# Tuning a nanobody against the UPF0303 protein C7256_26520

The starting design is a nanobody that sits across helices and neighboring loops of C7256_26520, a UPF0303 protein from Lachnospiraceae. All structures and binding outcomes here come from computer models rather than measurements.

Target sequence: MEELQKEIERIRREQEELVFAVFDEETAWETGKRLRQTALEKGYAVAISVTLNRRRLFACAMAGTTPINDEWIRRKENTVYKFFKSSYEMSLYMKLKGDSIGPRYGLEDRLYAAAGGAVPVCVKGAGIVGTVTVSGLAEHEDHALVVSVLREMIAEETAGGRD

Starting nanobody: QVQLAESGGGLVQPGGSLRLSCSASGGISDFDYTGWYRQAPGKQRELVASIIITTKEITNYADSVKGRFTISRDNVEKRVYLEMNNLKPEDTAVYYCNAKRSEGDYWGQGTQVTVSS

In silico complex, binder last:
């Protein structure tokens, strides 16, 4: 199996493991807050967004970012809601095919981005209901930052018995 | 505006070799993706080879060129190369360099490769 195909499969399985029992307004706030704190600790300058049912429940623009980061966030979020895949999985798939998301799917490039940093929020029994998005780093780093925080949140949910 | 420039195309006999080179204004190292595409007359542009930057460097090749072509990146010279060996008449095409980053998708003007006796 080709190295890129293996990486795409790894990203897909990663997403399958990121399942919450509950994701509400408090979860959204805590996720965004933890993302910002983690970025501060690592010396990152990022913009952060958490949406549930297409409603923005958390937004943050750290010093060093610009409004273009906010546009990237919207485009990455739209990709997640359109495809039910992380924007990073979509990026790697486009690279595997040698293609672009706009021409391939009849979408406007100004509205969608196949670029890592937006991850679906998945709730057991409900499926994909939201997004967690970061913009400001290289695409694989934006993606990894989001996933790291989601893993922590889910691990704490499981340990605390929140079902 | 980022500008890409290809070089190294030309006429070669079947079984021969060529090395294509691509550079970008400001350097190729800023891109998460660099790739070579080709287009023969009357056909759609197709991916030949690419380099994708993750936590590591991943290469990707079309089946038709595996084992014959090698893509590489030189961060010191700030160039991307396509080493083409054992060339066949069906490799005849215009070869394009493509580079992508979070805010851009850039293409060169193309370089002609012709494999003919």
């Amino acid at each position: 199996m080709e190295e890129l195909q293996k990486e795409i499969e790894r990203i897909r399985r990663e997403q399958e493991e990121l399942v919450f029992a509950v994701f509400d307004e408090e979860t959204a706030w805590e996720t965004g807050k933890r993302l910002r704190q983690t970025a501060l600790e690592k010396g990152y300058a990022v913009a952060i967004s958490v949406t549930l049912n297409r409603r923005r429940l958390f937004a943050c623009a750290m010093a060093g970012t610009t409004p273009i980061n906010d546009e990237w966030i919207r485009r990455k979020e739209n990709t997640v809601y359109k495809f039910f895949k992380s924007s990073y999985e979509m990026s790697l798939y486009m690279k595997l095919k040698g293609d672009s998301i706009g021409p391939r799917y009849g979408l406007e490039d100004r509205l969608y981005a196949a670029a890592g940093g937006a991850v679906p929020v998945c709730v057991k029994g409900a499926g994909i209901v939201g997004t967690v998005t970061v913009s400001g780093l290289a695409e694989h780093e934006d993606h990894a930052l989001v996933v790291s925080v989601l893993r922590e949140m889910i691990a704490e949910e499981t340990a605390g018995g929140r079902d | 505006q980022v500008q890409l420039a290809e070089s190294g195309g030309g006429l070669v006999q079947p079984g021969g070799s060529l090395r294509l080179s691509c550079s970008a204004s400001g350097g190729i190292s800023d891109f998460d993706y660099t790739g070579w595409y080709r287009q023969a007359p009357g056909k759609q542009r197709e991916l030949v080879a690419s380099i994708i930057i993750t936590t590591k460097e991943i290469t990707n090749y079309a089946d038709s060129v595996k084992g014959r072509f090698t893509i590489s990146r030189d961060n010191v010279e700030k160039r991307v190369y396509l080493e083409m060996n054992n060339l066949k008449p069906e490799d005849t095409a215009v070869y394009y360099c493509n580079a992508k980053r979070s805010e851009g998708d850039y293409w060169g003007q193309g370089t002609q490769v012709t494999v003919s006796s």

Numbering runs sequentially along each chain, with no antibody scheme. Residues belong to the nanobody unless labeled as the target's.

In CDR1, Tyr33 rests on target Lys95, and Asp32 lies near the like-charged target Glu139. CDR2 reaches target Glu3, Leu4, Glu7 and His140. Glu103 in CDR3 leans on target Trp72, while framework Tyr37 and Leu47 cover target Gly98. This design is the first lead.

## Gly30, Ile54, Asp57, Glu100

Glycine goes in place of Asp30, isoleucine of Thr54, aspartate of Glu57 and glutamate of Lys100. Only Thr54 has a firm contact, a backbone hydrogen bond with target His140.

Predicted binding is greatly reduced, and no reliable pose emerges. Lys100 grazes target Asp99, so reversing its charge may cause repulsion.

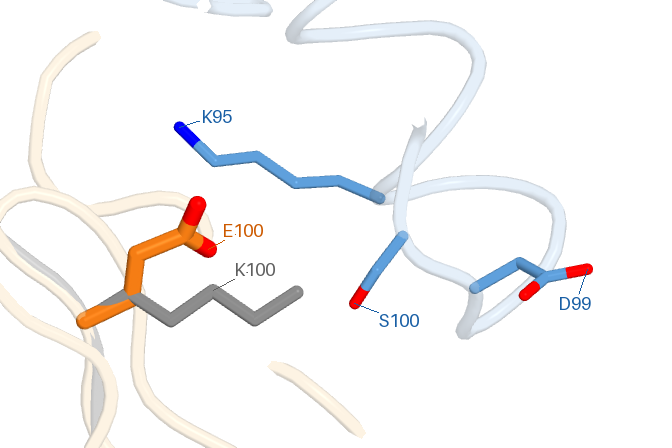
Glutamate in place of Lys100, overlaid on the earlier pose near target Lys95 and Asp99, with the old side chain gray, the new orange and the target blue. Here and below, any dashes link polar atoms that lie close in one sampled model; only those that persist from model to model count as bonds in the text.

## Gly33, Thr102, Leu103, Gln105

This variant has glycine in place of Tyr33, threonine of Ser102, leucine of Glu103 and glutamine of Asp105. Tyr33 lies against target Lys95, and Glu103 against target Trp72.

The set is computed to be strongly unfavorable. Its placement is uncertain, perhaps because glycine leaves nothing to cover the lysine.

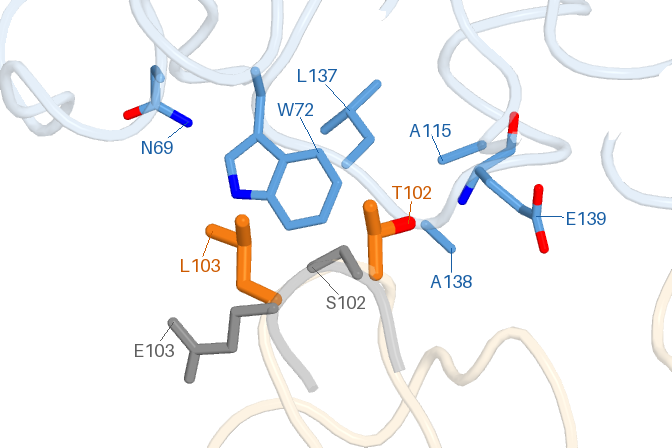
Thr102 and Leu103 near target Trp72, Leu137 and Glu139.

## Glu32, Ile54, Asp57

Glutamate goes in place of Asp32, isoleucine of Thr54 and aspartate of Glu57. The originals sit by target Glu139, His140 and Glu3, respectively.

Predicted binding is sharply reduced, leaving no dependable pose to explain why.

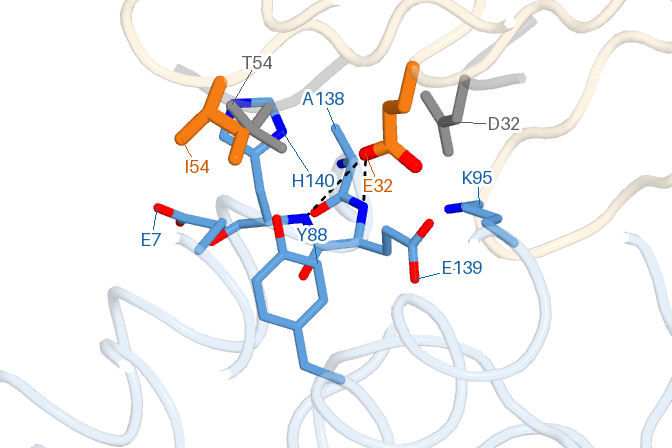
Glu32 and Ile54 near target Glu7, Glu139 and His140.

## Leu52, Ala102, Lys103, Ser105

Here leucine stands in place of Ile52, alanine of Ser102, lysine of Glu103 and serine of Asp105. Ile52 touches target Leu4 and Lys95, while Glu103 meets target Trp72.

The changes are predicted to diminish binding greatly. The complex is unresolved, though the added positive charge in CDR3 is a suspect.

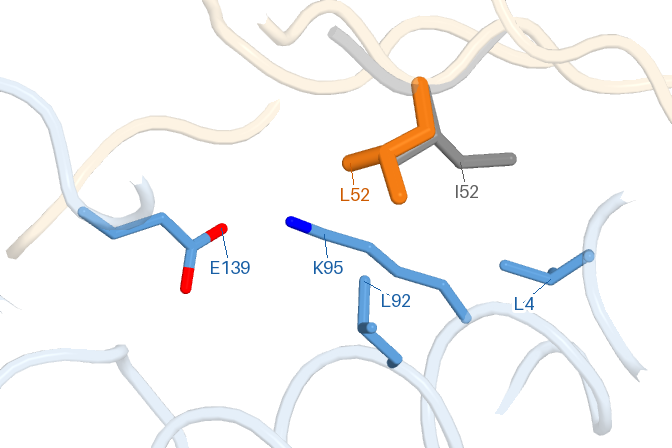
Leu52 overlaid on the earlier pose near target Leu4 and Lys95.

## Trp33, Thr50, Asn59, Ser105

Tryptophan comes in place of Tyr33, threonine of Ser50, asparagine of Thr59 and serine of Asp105. Tyr33 covers target Lys95, and Thr59 brushes target Glu3.

This is computed to be highly unfavorable, with no convincing pose. The larger ring may not fit against the lysine.

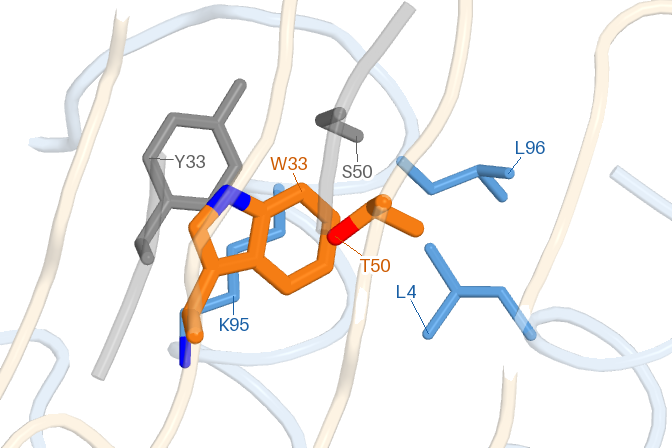
Trp33 and Thr50 near target Leu4, Lys95 and Leu96.

## Leu52, Ile54, Asp57

CDR2 gets leucine in place of Ile52, isoleucine of Thr54 and aspartate of Glu57. The old residues chiefly touch target Leu4, Lys95 and His140.

Predicted binding is much reduced. The model cannot place the nanobody securely, so the cause stays open.

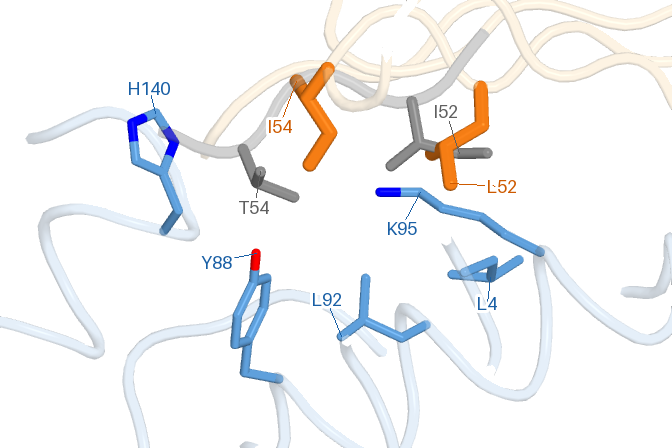
Leu52 and Ile54 near target Leu4, Lys95 and His140.

## Glu32, Ile54, Arg104

Glutamate goes in place of Asp32, beside target Glu139, and isoleucine in place of Thr54, beside target His140. Arginine replaces Gly104, which has no steady partner.

Predicted binding is reduced. Glu32 hydrogen-bonds to the backbone of target Glu139 but still faces its charge. Ile54 meets target Glu7 as Ile58 loses it, and Arg104 finds no partner. Glu103 gains a salt bridge to target Lys76 but nears target Asp142, so the gains may be offset by repulsion.

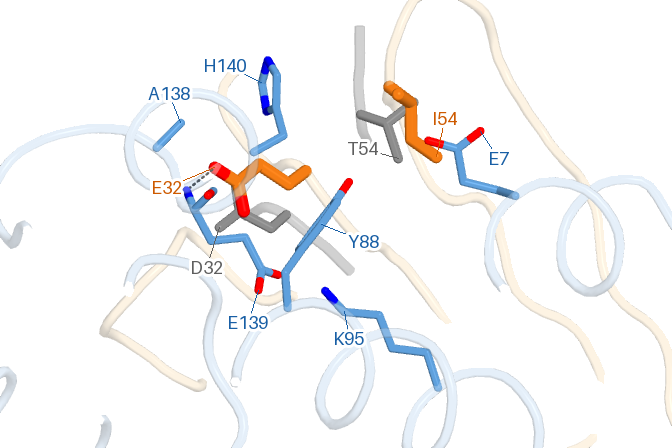
Glu32 and Ile54 near target Glu7, Ala138 and Glu139.

## Leu32, Val52, Tyr53, Trp105

This variant puts leucine in place of Asp32, valine of Ile52, tyrosine of Ile53 and tryptophan of Asp105. Asp32 neighbors target Glu139, and Ile52 contacts target Leu4 and Lys95.

The combination is computed to be very unfavorable and yields no trustworthy pose. Greasier side chains may suit this polar surface poorly.

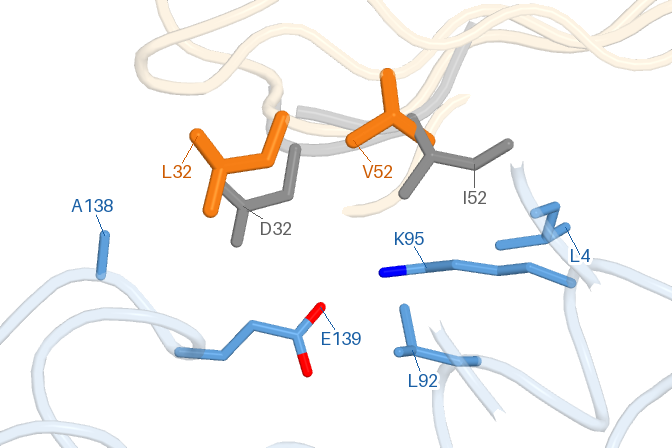
Val52 and Leu32 overlaid on the earlier pose near target Leu4, Lys95 and Glu139.

## Leu52, Lys53, Gln100

Leucine goes in place of Ile52, lysine of Ile53 and glutamine of Lys100. Ile52 touches target Leu4 and Lys95, while the others only skim target His140 and Asp99.

Predicted binding is improved, and all three changes carry forward. Gln100 hydrogen-bonds to target Lys95, Leu52 stays against that lysine, and Thr54 settles onto target His140. A neutral acceptor plausibly suits target Lys95 better than another positive charge.

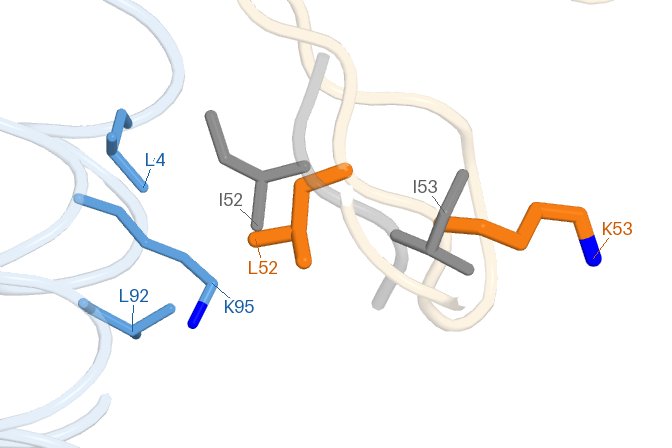
Leu52 and Lys53 near target Leu4, Leu92 and Lys95.

## Glu32, Ile54, Gln104

The current lead receives glutamate in place of Asp32, isoleucine of Thr54 and glutamine of Gly104. Thr54 rests on target His140, with Asp32 grazing the same loop and Gly104 grazing target Trp72.

Predicted binding is essentially unchanged, so the lead stays. Glu32 hydrogen-bonds to target His140, and Ile54 spans target Glu7 and His140. Repulsion from target Glu139 may offset these gains.

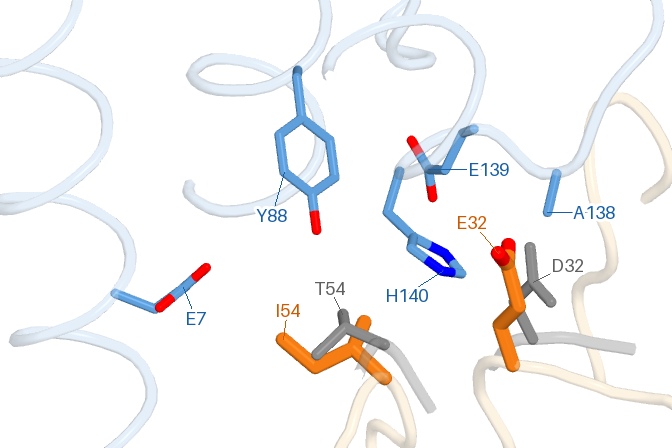
Glu32 and Ile54 near target Glu7, Ala138 and His140.

## Asp29, Glu32, Val34, Ile54

Glutamate in place of Asp32 and isoleucine in place of Thr54 return beside target His140. Aspartate replaces Ser29 and valine replaces Thr34, both without steady target contacts.

The set is predicted to boost binding and becomes the current lead. Glu32 and Ile54 behave much as in the last variant, with Glu32 now pressing on target Glu139. Asp29 and Val34 stay off the target, so any benefit from them may come through shaping CDR1.

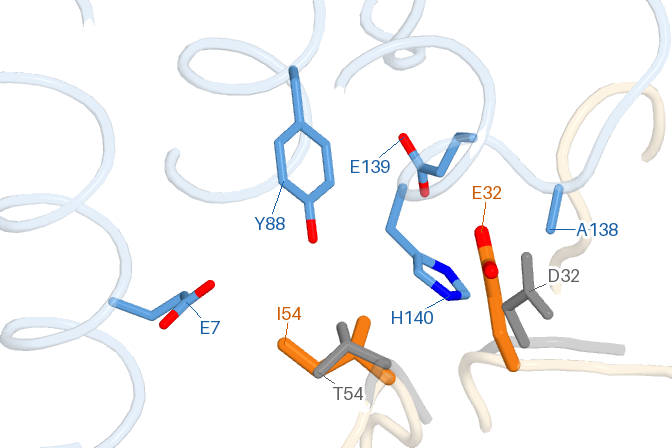
Glu32 and Ile54 near target Glu7, Glu139 and His140.

## Thr54, Gln57, Trp103

Threonine goes in place of Ile54, glutamine of Glu57 and tryptophan of Glu103. Ile54 spans target Glu7 and His140, while Glu103 lies on target Trp72 and hydrogen-bonds to target Asn69 and Ser135.

Predicted binding is about level, and the changes are dropped. Trp103 covers target Ile68 and Trp72, but those hydrogen bonds go, as does the one from Glu32 to target His140. New packing seems to balance lost polar contacts.

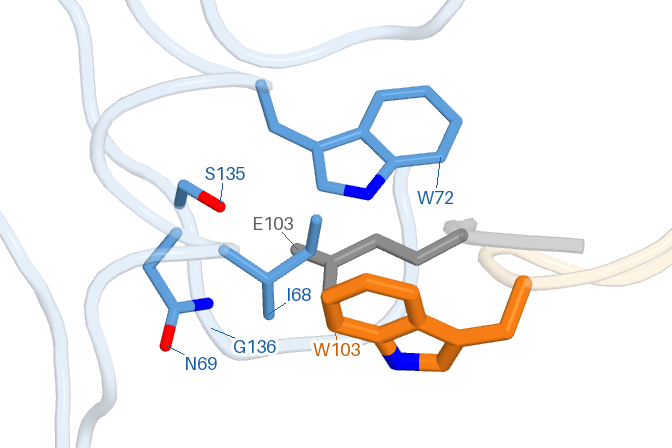
Trp103 near target Ile68, Asn69 and Trp72.

## Gly55, Asp57, Val58, Arg59

Glycine comes in place of Thr55, aspartate of Glu57, valine of Ile58 and arginine of Thr59. Ile58 lies along target Glu3, Leu4 and Glu7, and the others touch little or nothing.

These changes are computed to be favorable, making this the current lead. Arg59 forms a salt bridge with target Glu3 and backbone hydrogen bonds with target Glu3 and Leu4, while Val58 gives up target Glu7. A positive charge on this acidic helix is the likeliest contributor, though it is never tested alone.

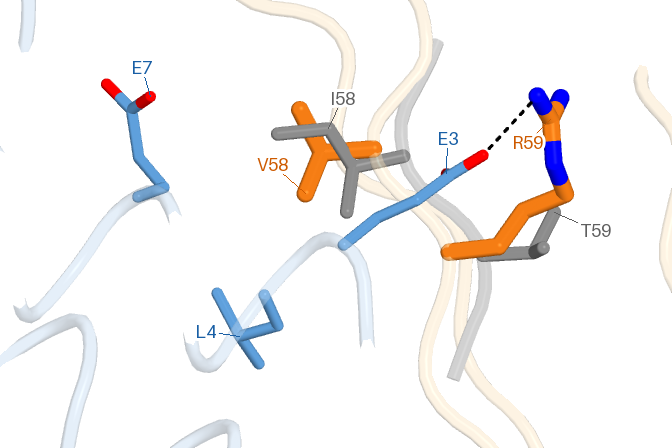
Val58 and Arg59 near target Glu3, Leu4 and Glu7.

## Phe32, Asp33, Trp102

This variant has phenylalanine in place of Glu32, aspartate of Tyr33 and tryptophan of Ser102. Glu32 hydrogen-bonds to target His140, Tyr33 covers target Lys95, and Ser102 brushes target Trp72 and Leu137.

Predicted binding is heavily reduced, with no credible pose. Losing the tyrosine ring or crowding the target loop could be responsible.

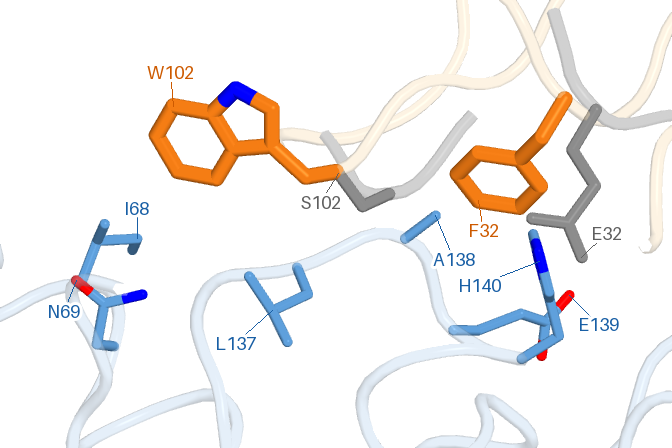
Trp102 and Phe32 near target Leu137, Glu139 and His140.

## His32, Ser100, Glu104

Histidine goes in place of Glu32, serine of Gln100 and glutamate of Gly104. Glu32 bonds to target His140 but faces target Glu139, Gln100 now only grazes target Lys95, and Gly104 has no steady contact.

Predicted binding is improved, and this becomes the current lead. His32 hydrogen-bonds to target Glu139, plausibly turning repulsion into attraction. Ser100 bonds to target Lys95, and Glu104 lies on target Trp72.

The pose also shifts. Tyr37 and Arg45 bond to the backbone of target Lys95 and Gly98, respectively, while Leu47, Leu52 and Val58 lose some packing. No single change can take the credit.

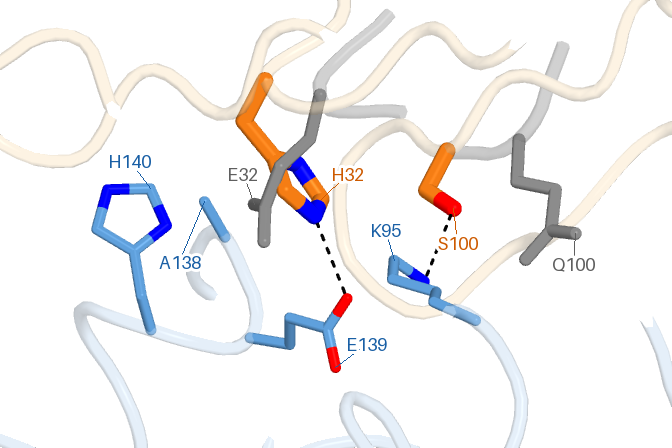
His32 and Ser100 near target Lys95, Glu139 and His140.

## Leu33, Met52, Ala54

Leucine stands in place of Tyr33, methionine of Leu52 and alanine of Ile54. Tyr33 rests on target Lys95, Leu52 skims target Leu4, and Ile54 spans target Glu7 and His140.

The trio is predicted to diminish binding severely. No firm pose remains, possibly because two well-packed side chains shrink together.

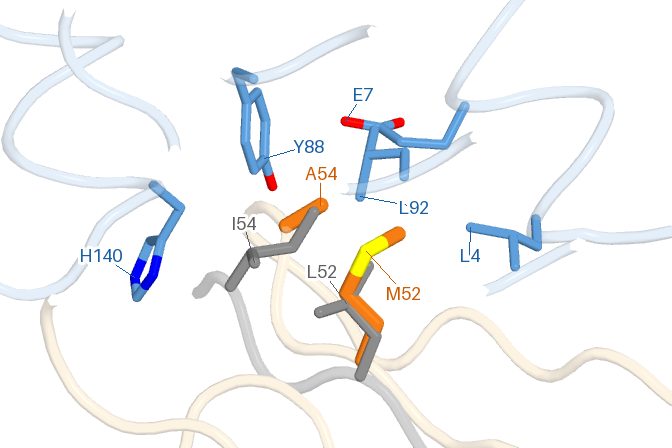
Met52 and Ala54 near target Leu4, Glu7 and His140.

## Met33, Thr102, Asp104, Leu105

Methionine goes in place of Tyr33, threonine of Ser102, aspartate of Glu104 and leucine of Asp105. Ser102 now hydrogen-bonds to the backbone of target Leu137 and Glu139, Glu104 touches target Trp72, and Tyr33 covers target Lys95.

The result is computed to be strongly unfavorable, and the pose is doubtful. Losing the ring or disturbing the serine's snug fit may explain it.

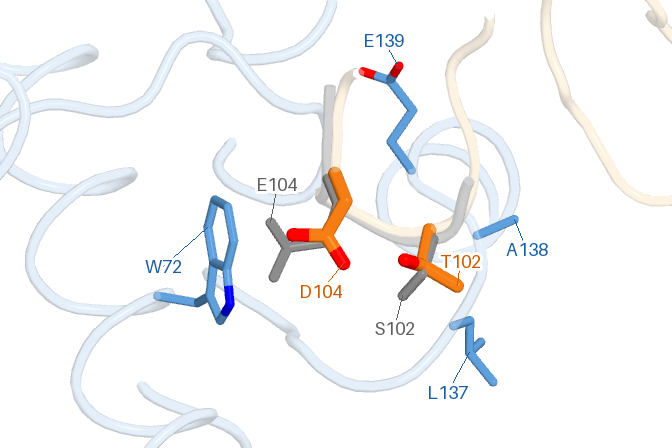
Thr102 and Asp104 near target Trp72, Leu137 and Glu139.

## Leu32, Glu33, Gly102, Ser105

Leucine comes in place of His32, glutamate of Tyr33, glycine of Ser102 and serine of Asp105. His32 and Ser102 bond to the loop around target Glu139, while Tyr33 lies on target Lys95.

Predicted binding is greatly reduced, with no reliable placement. The likely cost is losing several anchoring side chains at once.

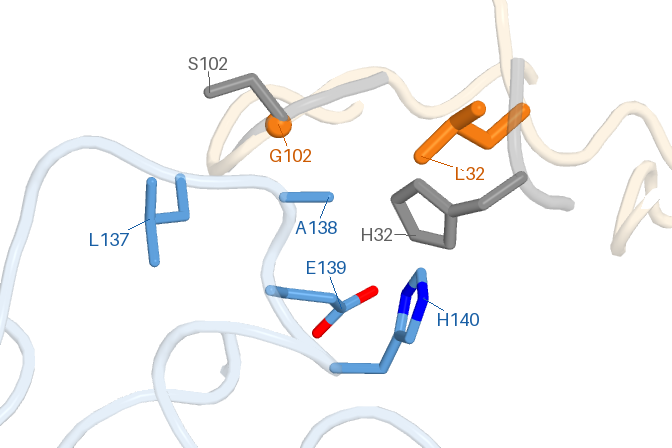
Leu32 and Gly102 near target Leu137, Glu139 and His140.

## What this target wants

The best design is the variant that introduces His32, Ser100 and Glu104. Its modelled interface is confident, and its predicted binding is greatly improved over the start.

Final nanobody: QVQLAESGGGLVQPGGSLRLSCSASGGIDDFHYVGWYRQAPGKQRELVASILKIGKDVRNYADSVKGRFTISRDNVEKRVYLEMNNLKPEDTAVYYCNASRSEEDYWGQGTQVTVSS

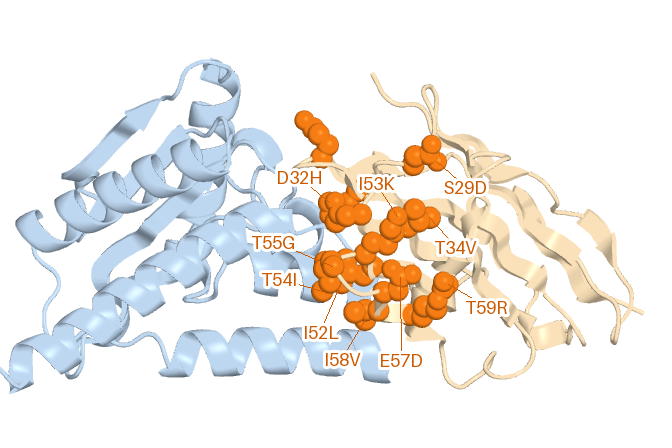
The final complex, with the target pale blue, the nanobody pale orange and side chains that differ from the start as orange spheres.

Around target Lys95, the predictions favor tyrosines at 33 and 37 and a neutral hydrogen-bonding residue at 100. On the loop from target Leu137 to His140, they favor histidine at 32 and a small serine at 102, with isoleucine at 54 reaching across to target Glu7, although threonine there is tolerated.

Glu103 and Glu104 cover target Trp72, with Glu103 also pairing with target Lys76. At the acidic first helix, the favored set includes Val58 and Arg59, though in the final pose Asn60 supplies the hydrogen bonds to target Glu3 and Leu4.

The predictions argue against keeping an acid at 32 and against replacing Tyr33, Ser102 or Asp105. Every variant that alters any of those last three fares far worse, but always alongside other changes, and Asp105 hardly touches the target, so their individual importance remains an inference.